Side-chain changes in a minibinder against NADH-quinone oxidoreductase subunit C

The target was bacterial NADH-quinone oxidoreductase subunit C.

Target sequence: MSEHAAVGKLKQKFADAVLDVVEFRGETTVTVKKEQIVEICNFLKGDLGYNFLCDLCGVDYLGQSPRFMVVYNLYNISLKDRLRIKVPVEESDPAVDTVCTVWATANWHERECWDLMGIAFNNHPDLRRILMPADWEGHPLRKDYPVQGPDREPYQGRLQ

Starting binder sequence: SAVERGTMALNMILRQLRRNKHNPTMFRKVRIGFKYNIREFRRAAGPRSEATIRRALREFRRI

Co-folded model of the target and the binder:
């Protein structure tokens, strides 16, 4: 399989920032250094046409270093082409720069990731919880988050 | 607007529930957020929330 065109262009412009490329079942994933994420995202949208951020989420690889991964699922509407970007994030500095300046839809996705996974987004205009109550303690999608706490309501299985 | 914010929150939570449907511990934790956001949407938007909440509950039952 020939190399995905966006991968070649990323390697040309950001050689030192590209850590890994995986092609699997027609999906292309590029892992990049967090320090270059805003520049890379500006390039992907502005120069290569990835104008749609479909999803942004955090992944917890508890027990590994780097512990966290931020995943950006992008779509080029004109070419009907998907591209996944991954950014490793160490537990000791669980932060990356916001990409709200690239895609406005990143605002709420980054708040979701902060709320549930505890990965901060530097320079986000209003980084606060969006899904859990404001006084919630901790980040419930982290694998080491305790089962205790608000799990004392078994009737929550019946929603109105 | 309150309707837009509530709708977005419910859509985001439904996505998280689907992602975690095979992890009962994580699913239960995210479901707490779902119930919370239904209550907050009703408080913030009143009757204007109900069509969206009904849709969200139907989608939840399909998970």
């Amino acid at each position: 399989m020939s190399e995905h065109a966006a991968v070649g262009k990323l390697k040309q412009k950001f050689a030192d920032a590209v850590l890994d490329v995986v092609e699997f079942r027609g999906e292309t994933t590029v892992t990049v250094k967090k320090e270059q994420i805003v520049e890379i995202c500006n390039f992907l949208k502005g120069d290569l046409g990835y104008n749609f951020l479909c999803d942004l989420c955090g992944v917890d690889y508890l027990g590994q270093s780097p512990r966290f991964m931020v995943v950006y699922n992008l779509y080029n509407i004109s070419l009907k082409d998907r591209l996944r970007i991954k950014v490793p994030v160490e537990e000791s500095d669980p932060a990356v720069d916001t990409v709200c300046t690239v895609w406005a839809t990143a605002n709420w996705h980054e708040r979701e990731c902060w709320d549930l996974m505890g990965i901060a987004f530097n320079n986000h205009p209003d980084l606060r919880r969006i899904l859990m109550p404001a006084d919630w303690e901790g980040h419930p999608l982290r694998k080491d988050y305790p089962v205790q706490g608000p799990d004392r309501e078994p009737y929550q299985g019946r929603l109105q | 607007s309150a309707v837009e914010r509530g709708t977005m929150a419910l859509n985001m939570i439904l996505r998280q529930l689907r992602r975690n449907k095979h992890n009962p511990t994580m699913f239960r934790k995210v479901r707490i957020g779902f119930k919370y956001n239904i209550r907050e949407f009703r408080r913030a938007a009143g009757p204007r929330s109900e069509a969206t909440i009904r849709r969200a509950l139907r989608e939840f039952r399909r998970i």

All structures and binding outcomes described here were predicted by computation rather than measured.

The first candidate, Y36->F, showed predicted binding about equal to that of the starting design, which remained the template. On the binder's second helix, either ring lay against target M132 and P133, suggesting that the tyrosine hydroxyl was dispensable. Phenylalanine also reached target Y155, while binder R28 lost its salt bridge to target D151.

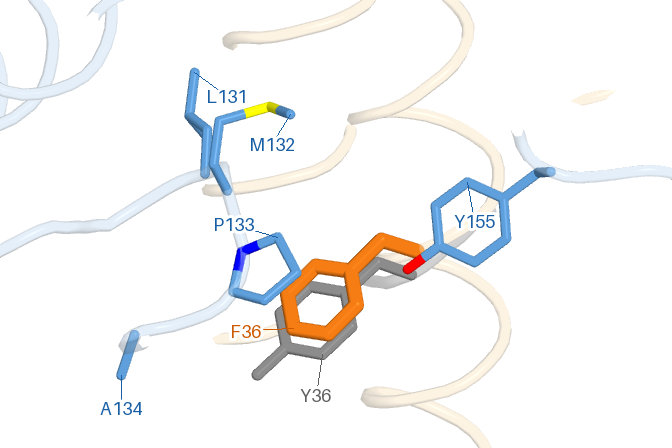
Y36->F near target M132, P133 and Y155, with the old side chain gray, the new one orange and target residues blue. In every panel, a dashed line is a polar contact in that particular model; the description keeps to bonds found in a majority of the models.

Judged against the template, R15->L conferred diminished binding in the model. On the first helix, arginine had formed salt bridges with target D55 and E112. Leucine is shorter and uncharged, and the candidate could not be placed reliably on the target, probably because this acidic patch had lost a partner. R15 was kept.

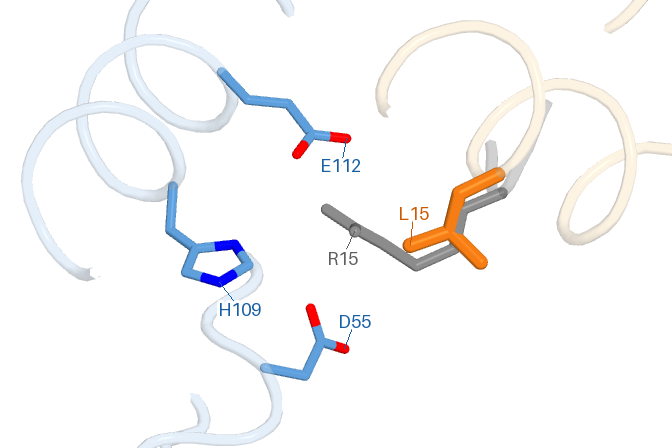
R15->L near target D55, H109 and E112.

The Q16->M/F34->L candidate looked like a worse binder in the prediction and was set aside. Binder Q16 had hydrogen-bonded to target E112 and rested on L116, while binder F34 had met target L159. No dependable binding arrangement emerged. Methionine cannot replace the amide's hydrogen bond, a plausible cost, although the lost ring may also have mattered.

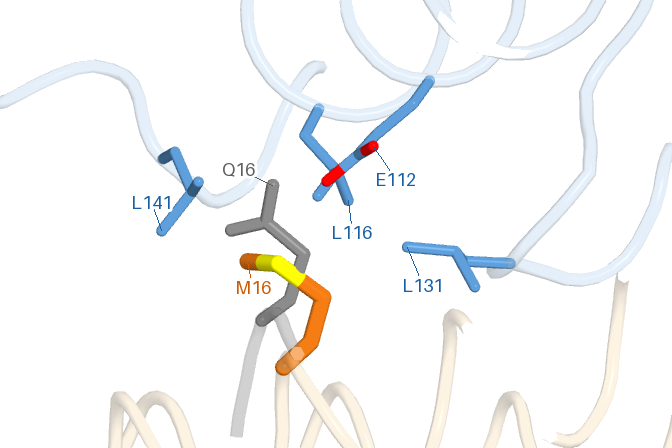
Q16->M near target E112, L116, L131 and L141.

R5->V left the design an equally good binder by computation, and the template was unchanged. The long arginine on the first helix had lain against target W108, which valine only grazed, so that contact appeared to contribute little. The bridge from binder R28 to target D151 again disappeared without evident cost.

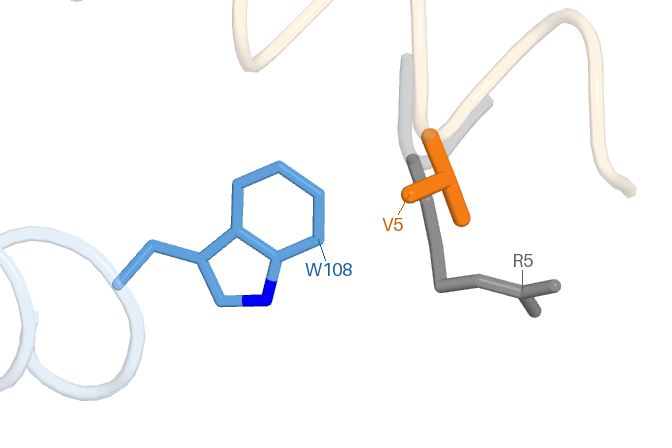
R5->V beside target W108.

After M8->I/K35->R, the predicted affinity was about the same, and neither mutation was adopted. Isoleucine preserved methionine's hydrophobic contact with target W108. On the second helix, lysine had scarcely reached target Q156, whereas arginine lay along Y155, G157 and L159. This added contact with the target's C-terminal loop brought no apparent net benefit.

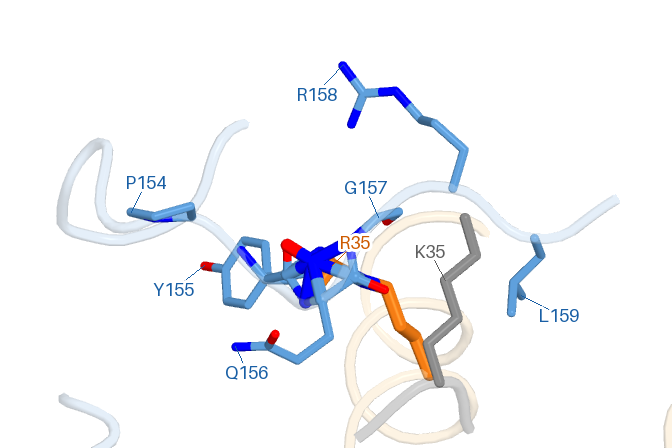
K35->R near target Y155, Q156, G157 and L159.

The R31->E/L57->F candidate showed essentially unchanged binding in the model and did not replace the template. Binder R31 had touched target Q156, and L57, on the binder's third helix, had touched target L159. Neither replacement held a persistent contact, again suggesting that this end of the target offered little.

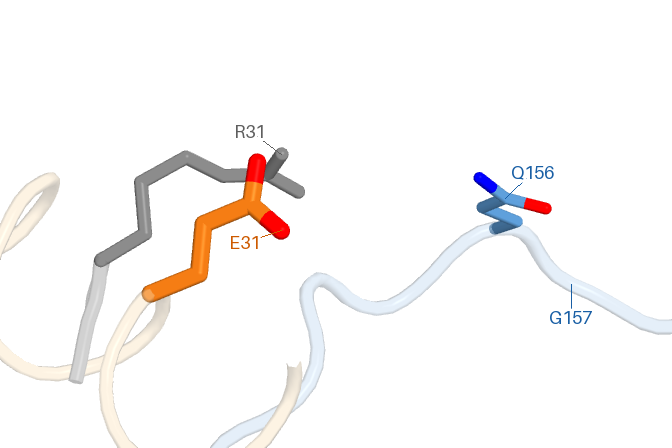
R31->E near target Q156 and G157.

Relative to the template, R5->Y/K29->A conferred greatly improved predicted binding. Tyrosine kept the contact with target W108, added I130 and hydrogen-bonded to R111. On the second helix, K29 had contacted target P140, Y145 and V147 and hydrogen-bonded to the Y145 backbone; alanine retained only P140. The tyrosine's new interactions may have helped, as may removing a long, charged side chain from a largely nonpolar surface, but their shares could not be separated. This candidate became the template.

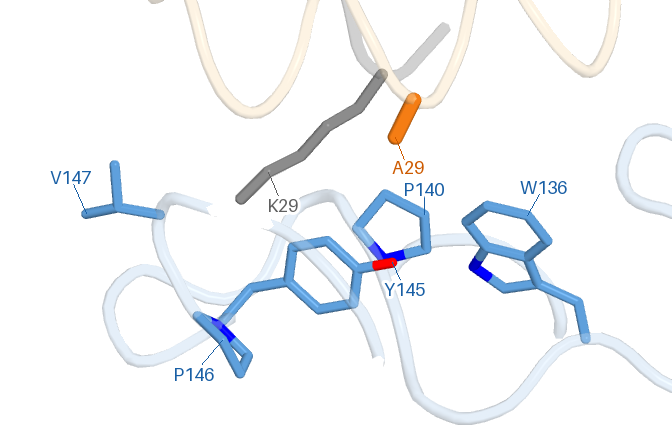
K29->A near target W136, P140, Y145 and V147.

The R28->S/Y36->L candidate looked like a far worse binder in the prediction and was dropped. Binder R28 no longer had a stable partner in the template, whereas Y36 lay on target M132 and P133. Exchanging that flat ring for a branched side chain was therefore the likelier cause, although the candidate's placement was too uncertain to reveal new contacts.

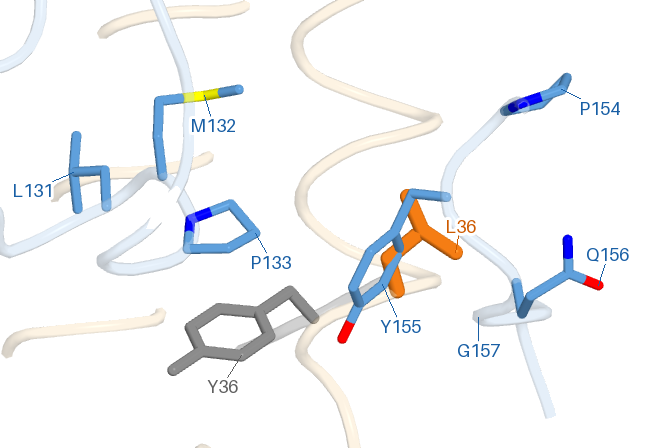
Y36->L overlaid on the template pose, near target M132, P133 and Y155.

R28->Q/G33->W made the design a weaker binder in the model and was not retained. Position 28 held no lasting target contact with either side chain. Binder G33 had just brushed target L131 and M132; tryptophan pressed against L131, and the binder shifted. Its first helix gained contacts with target I130, but binder Y36 left target M132, and binder N37 lost its hydrogen bond to the target L131 backbone. The indole was probably too bulky for this close approach.

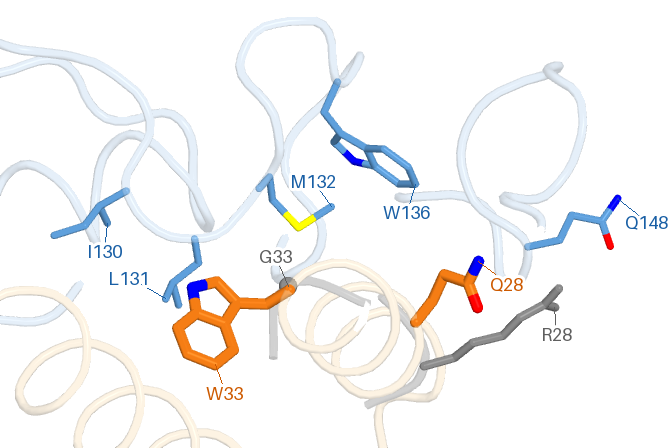
R28->Q/G33->W near target I130, L131, M132 and W136.

After M26->V, the computed affinity was higher, and the candidate became the template. Methionine, early in the second helix, had contacted target P140 and L141, while valine contacted only L141. The contacts alone did not explain the gain; a compact side chain with less flexibility to lose may have suited this hydrophobic spot.

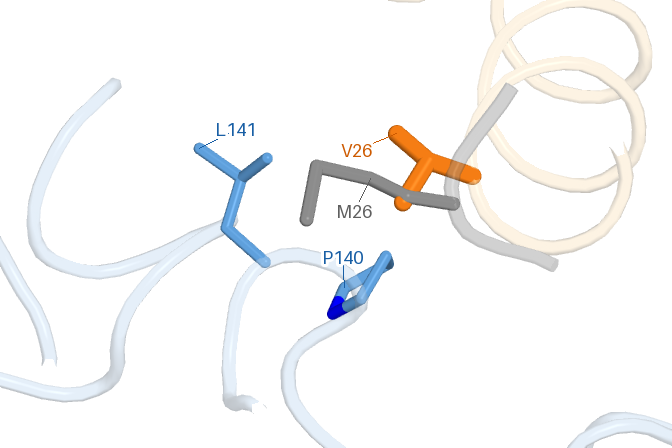
M26->V beside target P140 and L141.

The Y5->L/Y36->I candidate showed reduced predicted binding, so both tyrosines stayed. Leucine touched target W108 but could not reproduce the hydrogen bond to R111. Isoleucine kept target P133 and reached Y155 but gave up M132. Either change could have been responsible, though the result agreed with the earlier hint that binder position 36 preferred a ring.

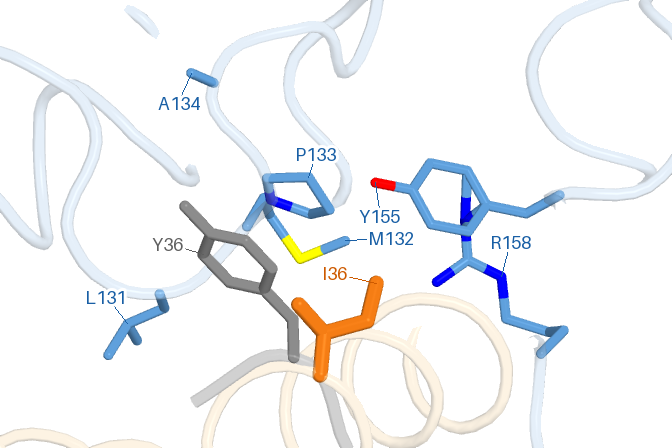
Y36->I near target M132, P133 and Y155.

Compared with the template, I13->L/V30->L conferred improved binding in the model. On the first helix, L13 rested on target L131 as isoleucine had. On the second, V30 had only skimmed target M132, whereas the longer leucine reached L116. Binder Y5 also picked up target I130, while binder V26 eased away from target L141 and binder R28 lost a hydrogen bond it had made in the template to the target V147 backbone. Better filling of the hydrophobic interface was a reasonable explanation, and both mutations entered the template.

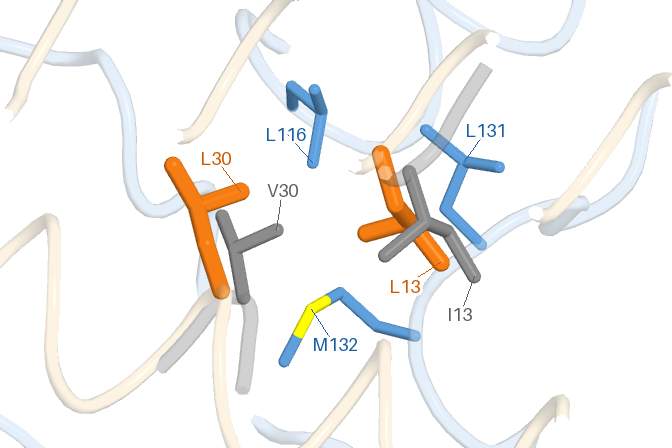
I13->L/V30->L near target L116, L131 and M132.

The N20->D/V26->M candidate looked like a much poorer binder by computation and was discarded. Binder position 20 lay at the fringe of target L141 before and after, and methionine restored fuller contact with L141. These contacts did not account for so large a loss. Methionine had already fared worse than valine, and a negative charge beside a nonpolar residue may have added a penalty.

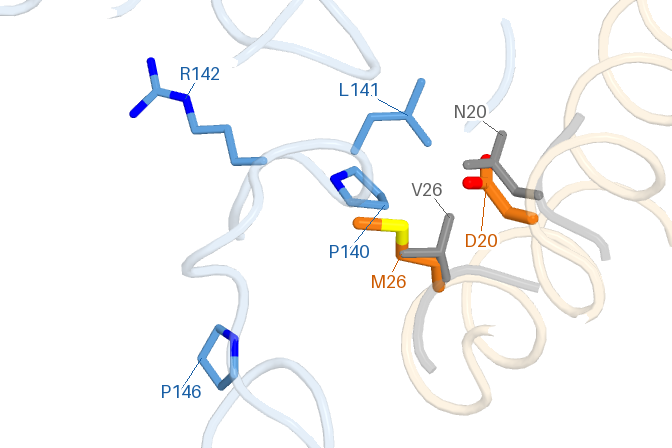
N20->D/V26->M near target P140, L141, R142 and P146.

Q16->M/R39->V left the design a far weaker predicted binder, and the template stood. Methionine touched target L116 and L141 but lacked glutamine's hydrogen bond to E112. Binder position 39 made only glancing contact with the target's C-terminal loop in either form. Both candidates carrying M16 had now lost ground, suggesting that hydrophobic contact could not replace the polar bond, although neither tested that mutation alone.

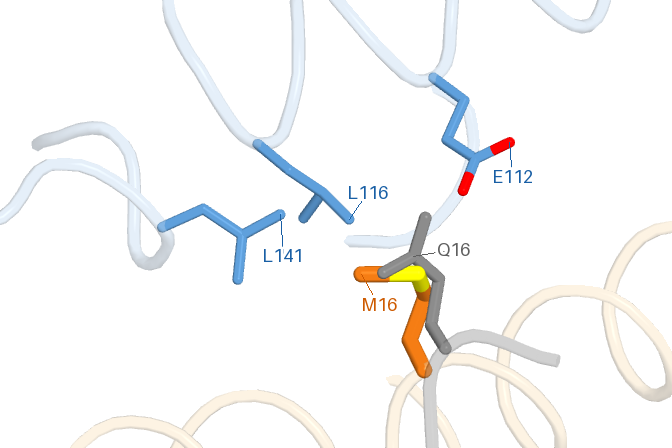
Q16->M near target E112, L116 and L141.

After Y5->R/Y36->W, the modelled affinity was about the same, and the template was kept. Tryptophan covered target M132 and P133 as tyrosine had, while arginine surrendered the contacts of binder Y5 with target W108, I130 and R111. Either tryptophan offset that loss, or Y5 mattered less than its contacts implied and K29->A had supplied much of their earlier joint gain.

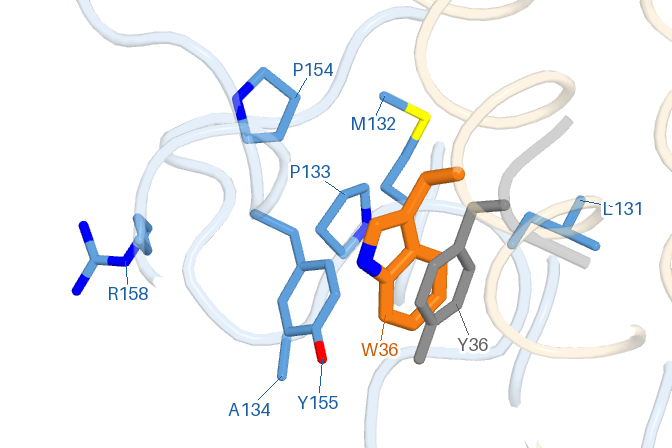
Y36->W near target M132, P133 and Y155.

The K35->R candidate showed no appreciable change in predicted binding and was not carried forward. Neither lysine nor arginine engaged the target consistently, and the exchange preserved the positive charge, so it probably altered little at the interface.

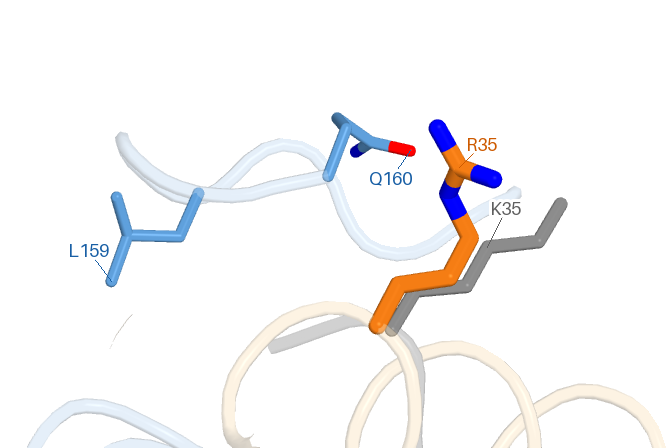
K35->R near target L159 and Q160.

Judged against the template, R15->V/G33->E conferred sharply diminished binding in the prediction and was rejected. Valine could not maintain the salt bridge from binder R15 to target E112, and glutamate introduced bulk and charge where glycine had sat close to target L131 and M132. The candidate had no well-defined position on the target. Both sites had figured in earlier losses, and both may have contributed here.

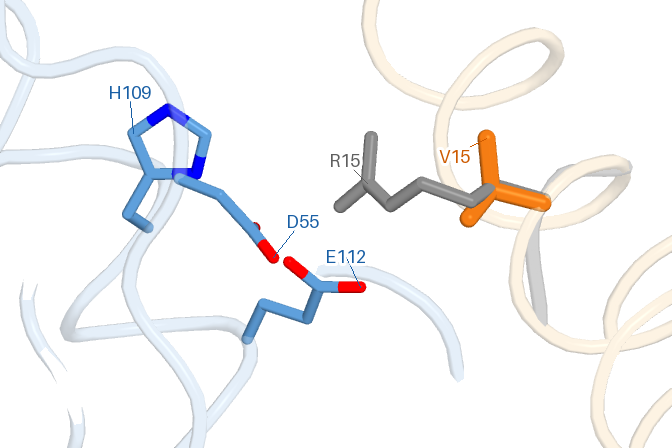
R15->V overlaid on the template pose, near target D55, H109 and E112.

M8->I/K35->R, applied to the current template, left it an equally good binder in the model and was not adopted. Isoleucine again took methionine's place on target W108, although binder Y5 slipped off that ring. Arginine just reached target L159, where lysine had held no stable contact. Both positions seemed tolerant of conservative substitution.

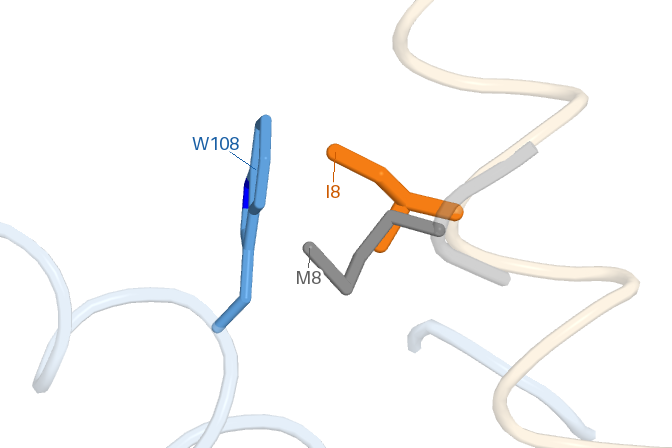
M8->I beside target W108.

The best design overall carried R5->Y/I13->L/M26->V/K29->A/V30->L. It was predicted to bind far better than the starting design, and its interface was modelled with confidence.

Final binder sequence: SAVEYGTMALNMLLRQLRRNKHNPTVFRALRIGFKYNIREFRRAAGPRSEATIRRALREFRRI

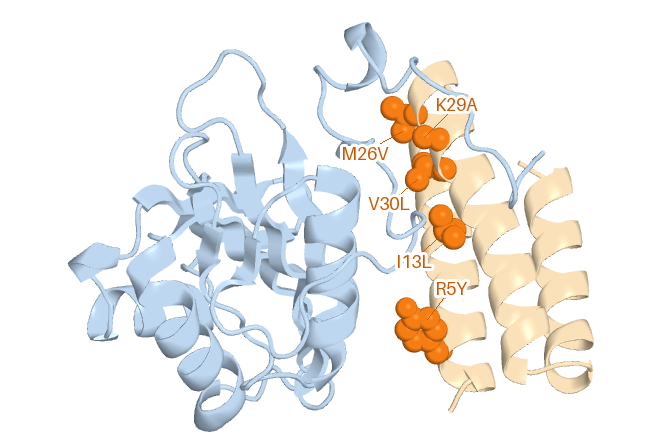
The final complex, with the target pale blue, the binder pale orange and side chains that differ from the start shown as orange spheres.

Taken together, the predictions favored a binder that combined polar partners for the target's acidic patch with a closely fitted hydrophobic surface. On the first helix, this meant R15 and Q16 facing target E112, with binder R19 bridging to target D55. Every candidate with a nonpolar residue at 15 or 16 fared worse. Nearby, binder Y5, methionine or isoleucine at 8, and M12 covered target W108, while binder M12 and L13 met target L131.

On the second helix, the predictions favored nonpolar side chains of matched size: valine at 26, alanine at 29 against target W136 and P140, and leucine at 30 against target L116. Of these, only the valine was tested alone. Position 36 did best with an aromatic ring over target M132 and P133. Binder T25 on target P146, binder I32 on target W136 and the hydrogen bond from binder N37 to the target L131 backbone completed the interface, although, like binder M12 and R19, these residues were never varied.

The predictions argued against removing the polar partners of target E112, placing bulk or charge at binder G33, using a branched aliphatic residue at 36, or pairing aspartate at 20 with methionine at 26. Added contacts with the target's C-terminal loop offered no evident advantage.